# A nanobody interface on a Larkinella lipocalin-like protein

This site on the lipocalin-like protein from Larkinella arboricola posed a problem of mixed chemistry. Hydrophobic side chains on strands and a helix lay beside acidic loops, so a binder had to cover nonpolar surface without leaving nearby carboxylates short of partners. All structures and outcomes here were computed, not measured.

Target sequence: MRDIDFINRQYEVSYNIDSTKGMDSARIAGLLNAKTVLNFLEGGQGTVHTQWGMVSKDSSFNWKLQEDQLVINDQSYTVEKLFKGYKLKSDAEMLIFRQQP

Starting nanobody (VHH): QVQLQESGGGLVQAGGSLRLSCAASGTISSFVRTGWYRQAPGKERELVAGIYSSGRTNYADSVKSRFTISRDNAKNTVYLQMNSLKPEDTAVYYCAASWTLLLPPDYWGQGTQVTVSS

Predicted structure:
């Protein structure tokens, strides 16, 4: 897994919601009503676009590859390659990155 | 809709201690992270301490060993114990809670002023 595998690529983020993990209905609704797209840039930079219907917000993040982990804003994730994306796991959350066209 | 309310700020002499509280109207353990941010005049808001859904804690280097974050799930409250306070700790302190670490916090408190005099 190398930086070039992410640079200039965009991913829509979805959350793996495991009912056994105790996530409440308000958290689930908040996550499901948003469309979040990450854009990975050179120099360990990235942007996030989140859309809730007619409202949107832009923010930024930092990233790096360290050993076999993807680090985003000082949070490390183990990465599993999927057909068109990645599954990311940490102690706090699990995410699915779906590659955008 | 979750509401967060900070308390415990004030004026304190350098070397003193304060304990901040953040009471939530919802279930605080449901957030991936609940934490404390601070903003000094003319500076950007920065994460001071966070407590994760897993129970793990994280601290800014500038406050390690002096500040302790804790959570009381029965009271839906997160605490920040601040010891050995310095003038550089002077800021408005905000409680914040996040559904995911990829995004800025979803909920913010109103803020509580901490002023450390020399």

Residues were numbered sequentially along each chain, not by an antibody scheme. Every substitution was in the binder, and each mutant was compared with its parent, the best design up to that point.

## CDR2 and CDR3 at the strands and acidic loops

The first mutant combined p.Ser54Thr, p.Arg56Asn, p.Leu101Ile and p.Leu102Gly. Binder Ser54 and Arg56 had engaged target Asp91, Leu101 had lain against target Gln75 and Glu93, and Leu102 had occupied a pocket formed by target Val13, Leu38, Ile72 and Leu95. Predicted binding worsened greatly. No reliable pose emerged, and the polar and hydrophobic losses could not be separated.

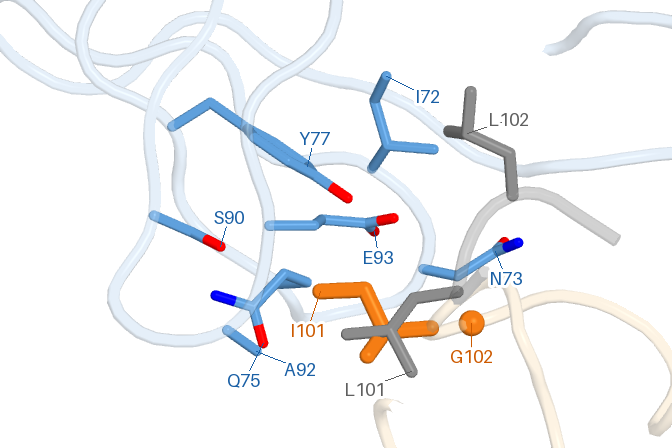
Substitutions p.Leu101Ile and p.Leu102Gly on the parent's pose, with old side chains gray, new ones orange, and target residues including Ile72, Gln75 and Glu93 blue. Only one of the repeated predictions is pictured each time, with dashes for its possible hydrogen bonds; the description keeps to bonds found in a majority of the models.

Substitution p.Tyr107Leu replaced a CDR3 tyrosine that had no lasting target contact. The predicted effect was neutral, and the parent was kept. The leucine only grazed target Arg27, consistent with a peripheral position.

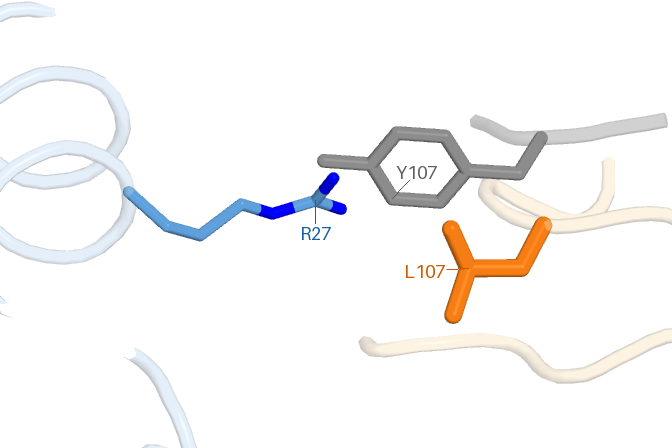
Substitution p.Tyr107Leu beside target Arg27.

Next came p.Ser53Asp, p.Ser54Asn, p.Thr100Pro and p.Leu102Val. The serines had sat by target Ala92 and Asp91, the threonine had touched target Tyr15 and hydrogen-bonded to Glu93, and the leucine had filled the pocket. Binding was expected to be greatly diminished. The binder could not be placed reliably; a lost hydroxyl, a shorter pocket residue or a new acid near target Asp91 could each have contributed.

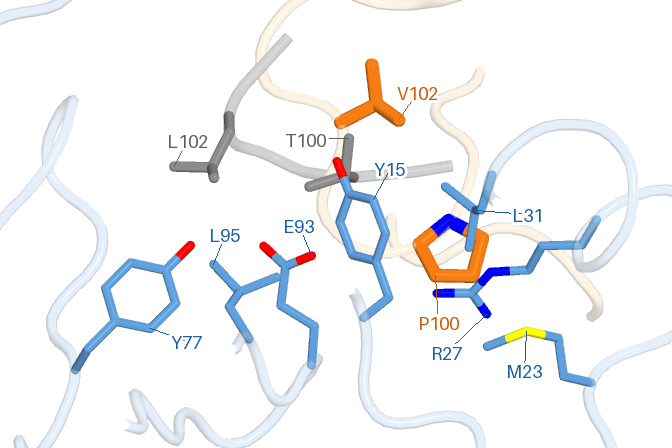
Substitutions p.Leu102Val and p.Thr100Pro on the parent's pose, near target Tyr15, Glu93 and Leu95.

## CDR1 and the helix face

Substitutions p.Val32Ala, p.Asn58Thr, p.Trp99Leu and p.Leu101Arg came together. The CDR1 valine had rested on target Ala92 and Glu93, the tryptophan on target helix residues Arg27 and Leu31, and the leucine on target Gln75 and Glu93; the asparagine had no steady partner. The computed verdict was a severely impaired binder. Without a dependable pose, no one substitution could be blamed.

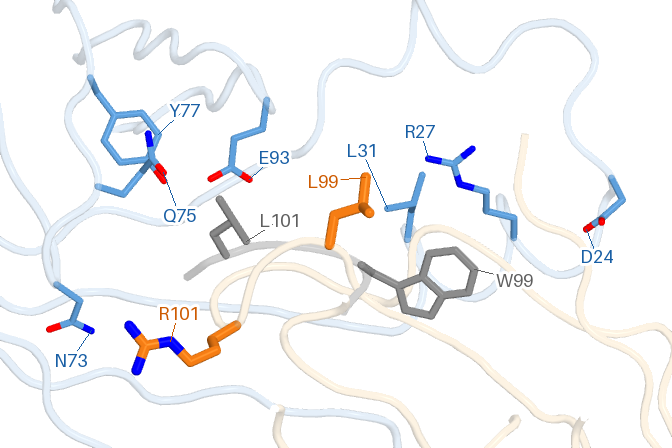
Substitutions p.Leu101Arg and p.Trp99Leu near target Arg27, Leu31, Gln75 and Glu93.

Alone, p.Val32His replaced the valine lying against target Ala92 and Glu93. The prediction: a much worse binder. Its placement was uncertain, perhaps because the larger, polar ring fitted poorly against that loop.

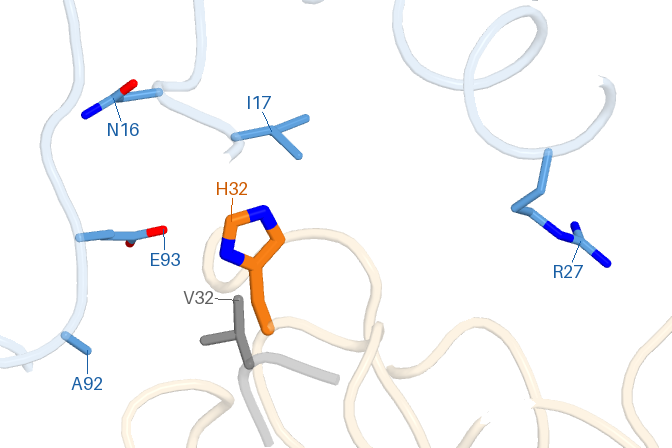
Substitution p.Val32His near target Ala92 and Glu93.

Consider p.Trp99Asp, which put an acid where the indole had covered target Arg27 and Leu31. It sharply worsened predicted binding. No convincing pose remained, suggesting that possible pairing with the arginine could not replace nonpolar contact with the helix.

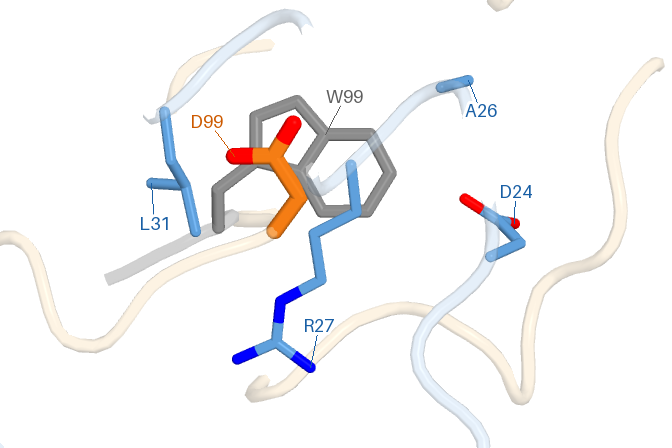
Substitution p.Trp99Asp on the parent's pose, near target Asp24, Arg27 and Leu31.

## CDR3 between the pocket and the helix

Substitution p.Leu102Pro changed the leucine seated among target Val13, Leu38, Ile72 and Leu95. The computed call was unfavorable. The pose was unresolved; proline probably reached less deeply and constrained the loop.

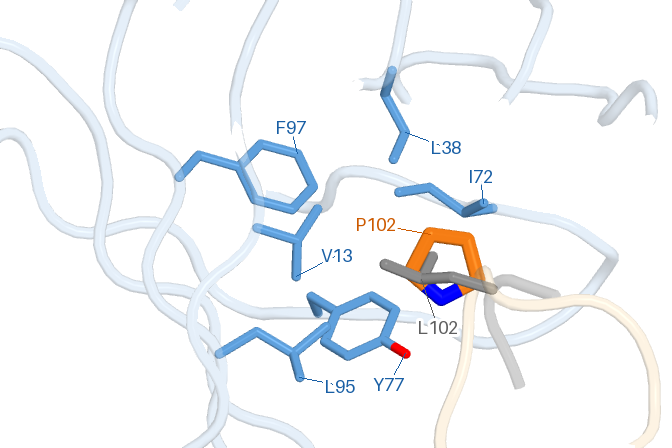
Substitution p.Leu102Pro among target Val13, Leu38, Ile72 and Leu95.

Given p.Leu102Tyr in the same pocket, expected binding was greatly diminished. Again no pose could be trusted. A bulky ring bearing a hydroxyl may have suited this aliphatic pocket poorly.

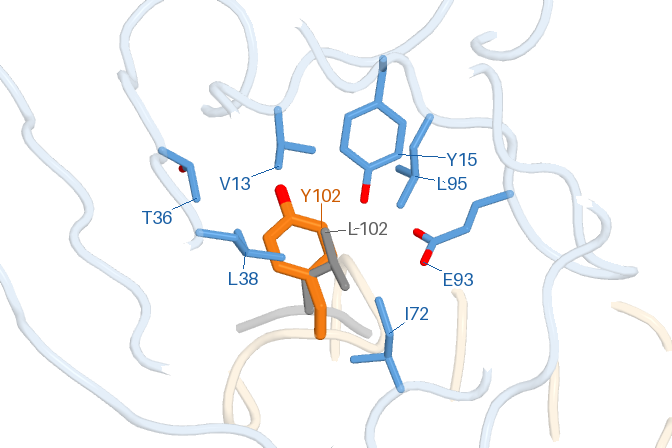
Substitution p.Leu102Tyr near target Val13, Tyr15, Leu38 and Ile72.

Substitution p.Trp99Leu, now alone, replaced the indole on target Arg27 and Leu31. The predicted verdict was an improved binder, and it became the parent. The leucine met target Ile28 and Leu31, while binder Val2 and Tyr107 gained contact with target Asp24. A smaller hydrophobe apparently let the binder settle closer to the helix, a benefit masked in the earlier combination.

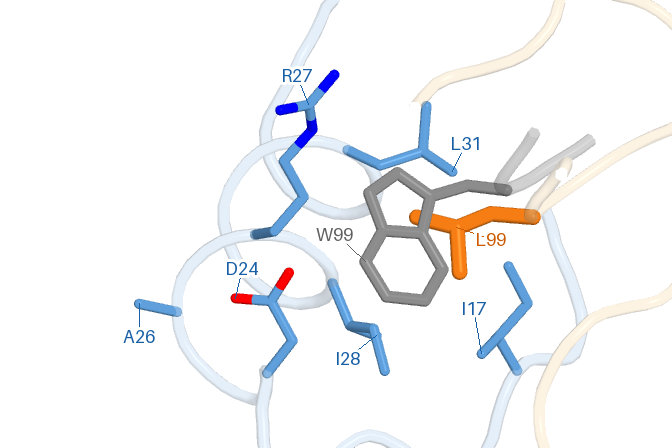
Substitution p.Trp99Leu near target Asp24, Arg27, Ile28 and Leu31.

Substitution p.Thr100Ser removed a methyl group from the residue touching target Tyr15 and hydrogen-bonding to Glu93. The prediction: a far worse binder. Serine kept both interactions, so the contacts did not explain the loss.

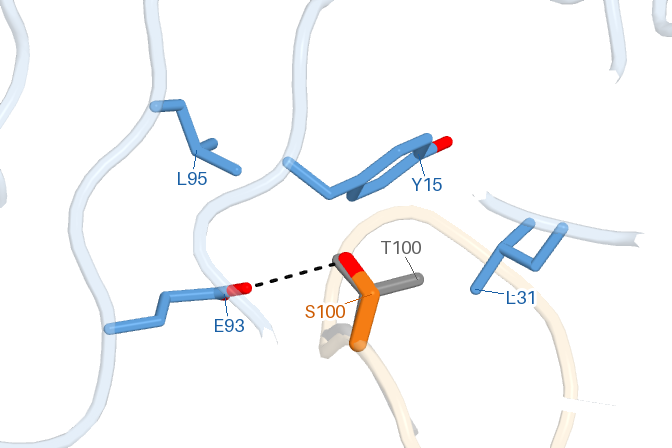
Substitution p.Thr100Ser near target Tyr15, Leu31, Glu93 and Leu95.

## The Asp91 loop and the target's strands

Consider p.Thr27Glu, p.Tyr52Val, p.Ser54Lys and p.Leu102Phe. The threonine had lacked a stable contact, the tyrosine had touched target Ala92, the serine had hydrogen-bonded to target Asp91, and the leucine had sat in the pocket. Together they worsened predicted binding. In a shifted pose, the phenylalanine reached target Val48 and Phe61, and binder Ser53 bonded to target Gln75 and Asp91. Binder Arg56 lost its bonds to those two residues and approached the like charge of target Lys64, a plausible cost.

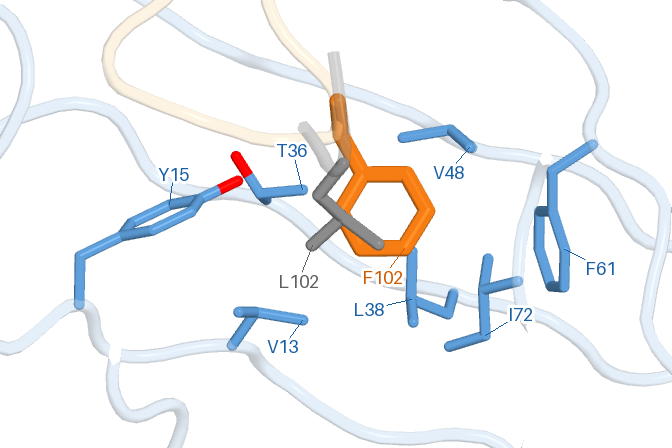
Substitution p.Leu102Phe near target Leu38, Val48, Phe61 and Ile72.

Another mutant carried p.Thr27Val, p.Leu101Met, p.Leu103Ser and p.Asp106Pro. Binder Thr27 had no steady partner, Leu101 had met target Gln75 and Glu93, Leu103 had lightly brushed the target, and Asp106 had formed a salt bridge with target Arg27. The computed call was strongly unfavorable. The new serine's backbone bonded to target Tyr15, but the salt bridge vanished and methionine only skimmed target Tyr77 and Glu93, losses that probably outweighed the gains.

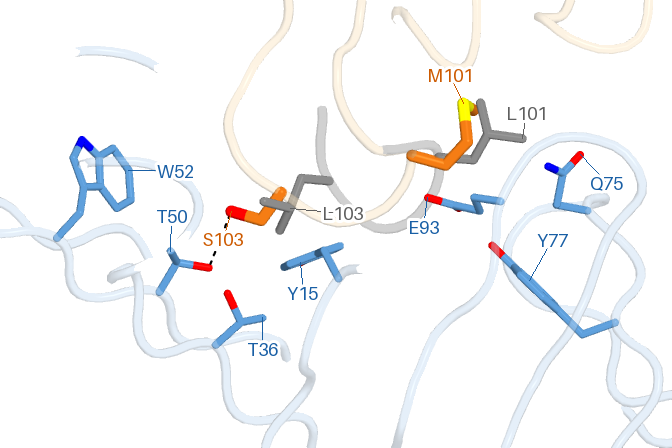
Substitutions p.Leu103Ser and p.Leu101Met near target Tyr15, Thr50, Tyr77 and Glu93.

Substitution p.Arg56Gly removed the CDR2 side chain that paired with target Asp91 and hydrogen-bonded to Gln75. Expected binding fell steeply. Glycine scarcely reached target Asp74, the binder shifted, and its Ser54 lost the hydrogen bond to target Asp91. The arginine therefore seemed to hold CDR2 in register.

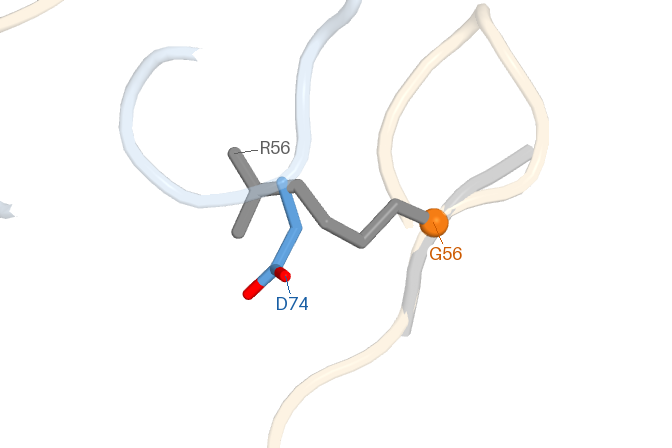
Substitution p.Arg56Gly near target Asp74, with the parent laid onto the mutant's pose.

## CDR3 and the surrounding rim

Substitutions p.Leu99Phe, p.Leu101Asn, p.Leu103Tyr and p.Tyr107Pro all fell in CDR3. Binder Leu99 had contacted target Ile28 and Leu31, Leu101 target Gln75 and Glu93, and Tyr107 target Asp24 and Arg27; Leu103 had made only glancing contacts. The predicted verdict was an impaired binder. The new asparagine and tyrosine added hydrogen bonds, including to target Tyr77 and Thr50 respectively. However, phenylalanine moved to target Met23 and Arg27 and proline gave up target Asp24, possibly a poor trade.

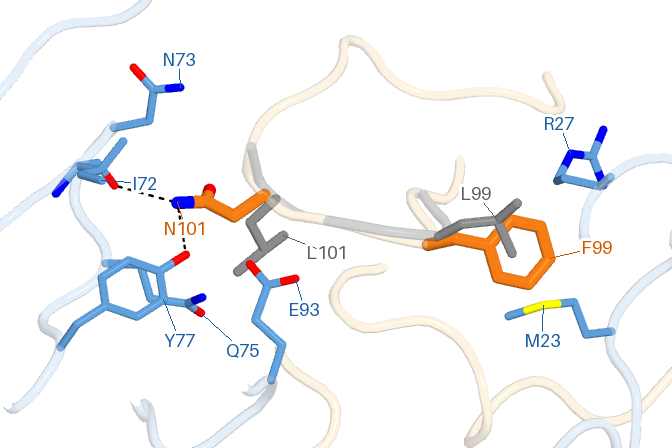
Substitutions p.Leu101Asn and p.Leu99Phe near target Met23, Arg27, Asn73 and Tyr77.

The next mutant combined p.Phe31Tyr, p.Ser98Gln, p.Leu101Gly and p.Tyr107Leu. The phenylalanine and serine had made no persistent contacts, the leucine had lain on target Gln75 and Glu93, and the tyrosine on target Asp24 and Arg27. The prediction: a better binder, which became the parent. Binder Tyr31 hydrogen-bonded to target Asp24, and the Gly101 backbone bonded to target Asn73 as well as Glu93. The glutamine found no steady partner, the new leucine made little contact, and binder Arg56 lost its bond to target Gln75. The new hydrogen bonds may have driven the gain, but neither was tested alone.

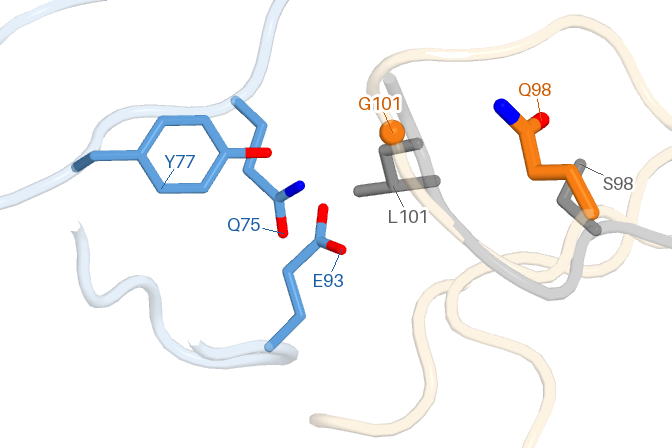
Substitutions p.Leu101Gly and p.Ser98Gln with target Gln75, Tyr77 and Glu93.

Consider p.Tyr31Arg, p.Tyr52Phe, p.Asn58Gly and p.Asp106Leu. Binder Tyr31 had bonded to target Asp24 and Tyr52 had rested on target Gln75 and Ala92, while the asparagine and aspartate had grazed target Asp74 and Arg27. Predicted binding worsened greatly. No reliable pose was found, leaving loss of the hydrogen bond to target Asp24 as only one possible cause.

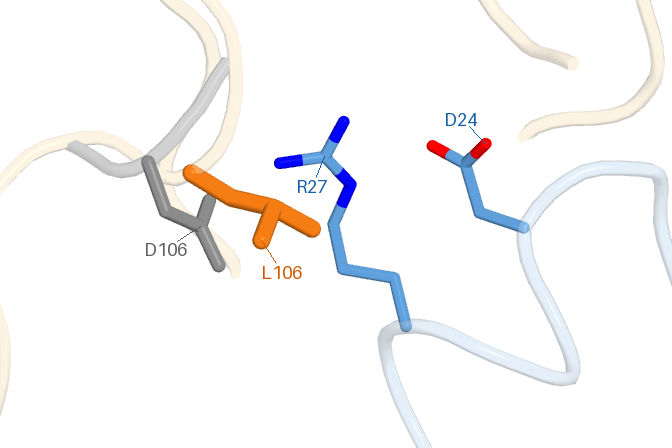
Substitution p.Asp106Leu on the parent's pose, near target Asp24 and Arg27.

Substitutions p.Tyr31Pro, p.Val32Thr, p.Gly101Phe and p.Asp106Thr followed. The tyrosine had bonded to target Asp24, the valine had touched target Glu93, the glycine had bonded to target Asn73 and Glu93, and the aspartate had brushed target Arg27. The computed call was strongly unfavorable. The complex was poorly defined; proline and the replacement of glycine might both have distorted the loops.

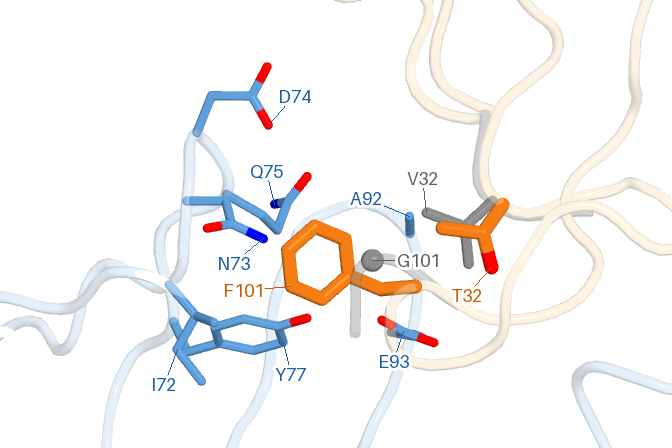
Substitutions p.Gly101Phe and p.Val32Thr near target Asn73, Gln75, Ala92 and Glu93.

Substitutions p.Ser54Ala, p.Leu99Met, p.Gly101Thr and p.Asp106Ser altered residues that had met, in order, target Asp91, Ile28 with Leu31, Asn73 with Glu93, and, faintly, Arg27. Expected binding was diminished. Methionine kept the helix contacts and threonine bonded to target Tyr77 and Glu93, but hydrogen bonds to target Asp91 and Asn73 were lost, which may have mattered more.

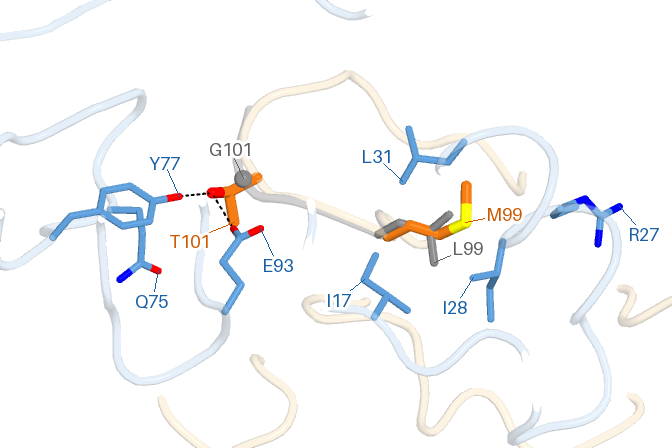
Substitutions p.Leu99Met and p.Gly101Thr near target Ile28, Leu31, Tyr77 and Glu93.

## The whole interface

The best design carried p.Phe31Tyr, p.Ser98Gln, p.Trp99Leu, p.Leu101Gly and p.Tyr107Leu. It was predicted to bind far better than the start, and its interface was modelled with moderate confidence.

Final sequence: QVQLQESGGGLVQAGGSLRLSCAASGTISSYVRTGWYRQAPGKERELVAGIYSSGRTNYADSVKSRFTISRDNAKNTVYLQMNSLKPEDTAVYYCAAQLTGLLPPDLWGQGTQVTVSS

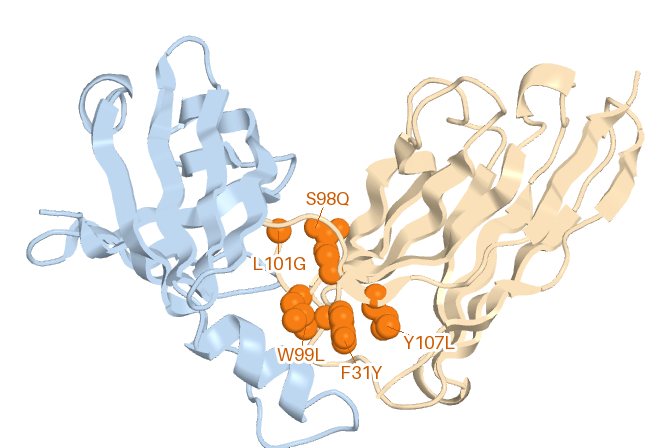
The final complex, with the target pale blue, the binder pale orange and side chains that differ from the start as orange spheres.

The predictions favored medium-sized aliphatic side chains on the nonpolar surfaces: binder Leu102 in the strand pocket and Leu99 against target Ile28 and Leu31. They favored polar partners for the acids, with binder Arg56 and Ser54 at target Asp91, and Thr100 at target Glu93 beside a compact binder Val32. Binder Tyr31 at target Asp24 and Gly101 at target Asn73 were favored too, though these and Ser54 were judged only in combinations.

The clearest things to avoid in the binder, by these predictions, were proline or tyrosine at 102, aspartate at 99, histidine at 32, serine at 100 and loss of the arginine at 56. Extra hydrogen bonds did not reliably compensate for disturbing the existing anchors.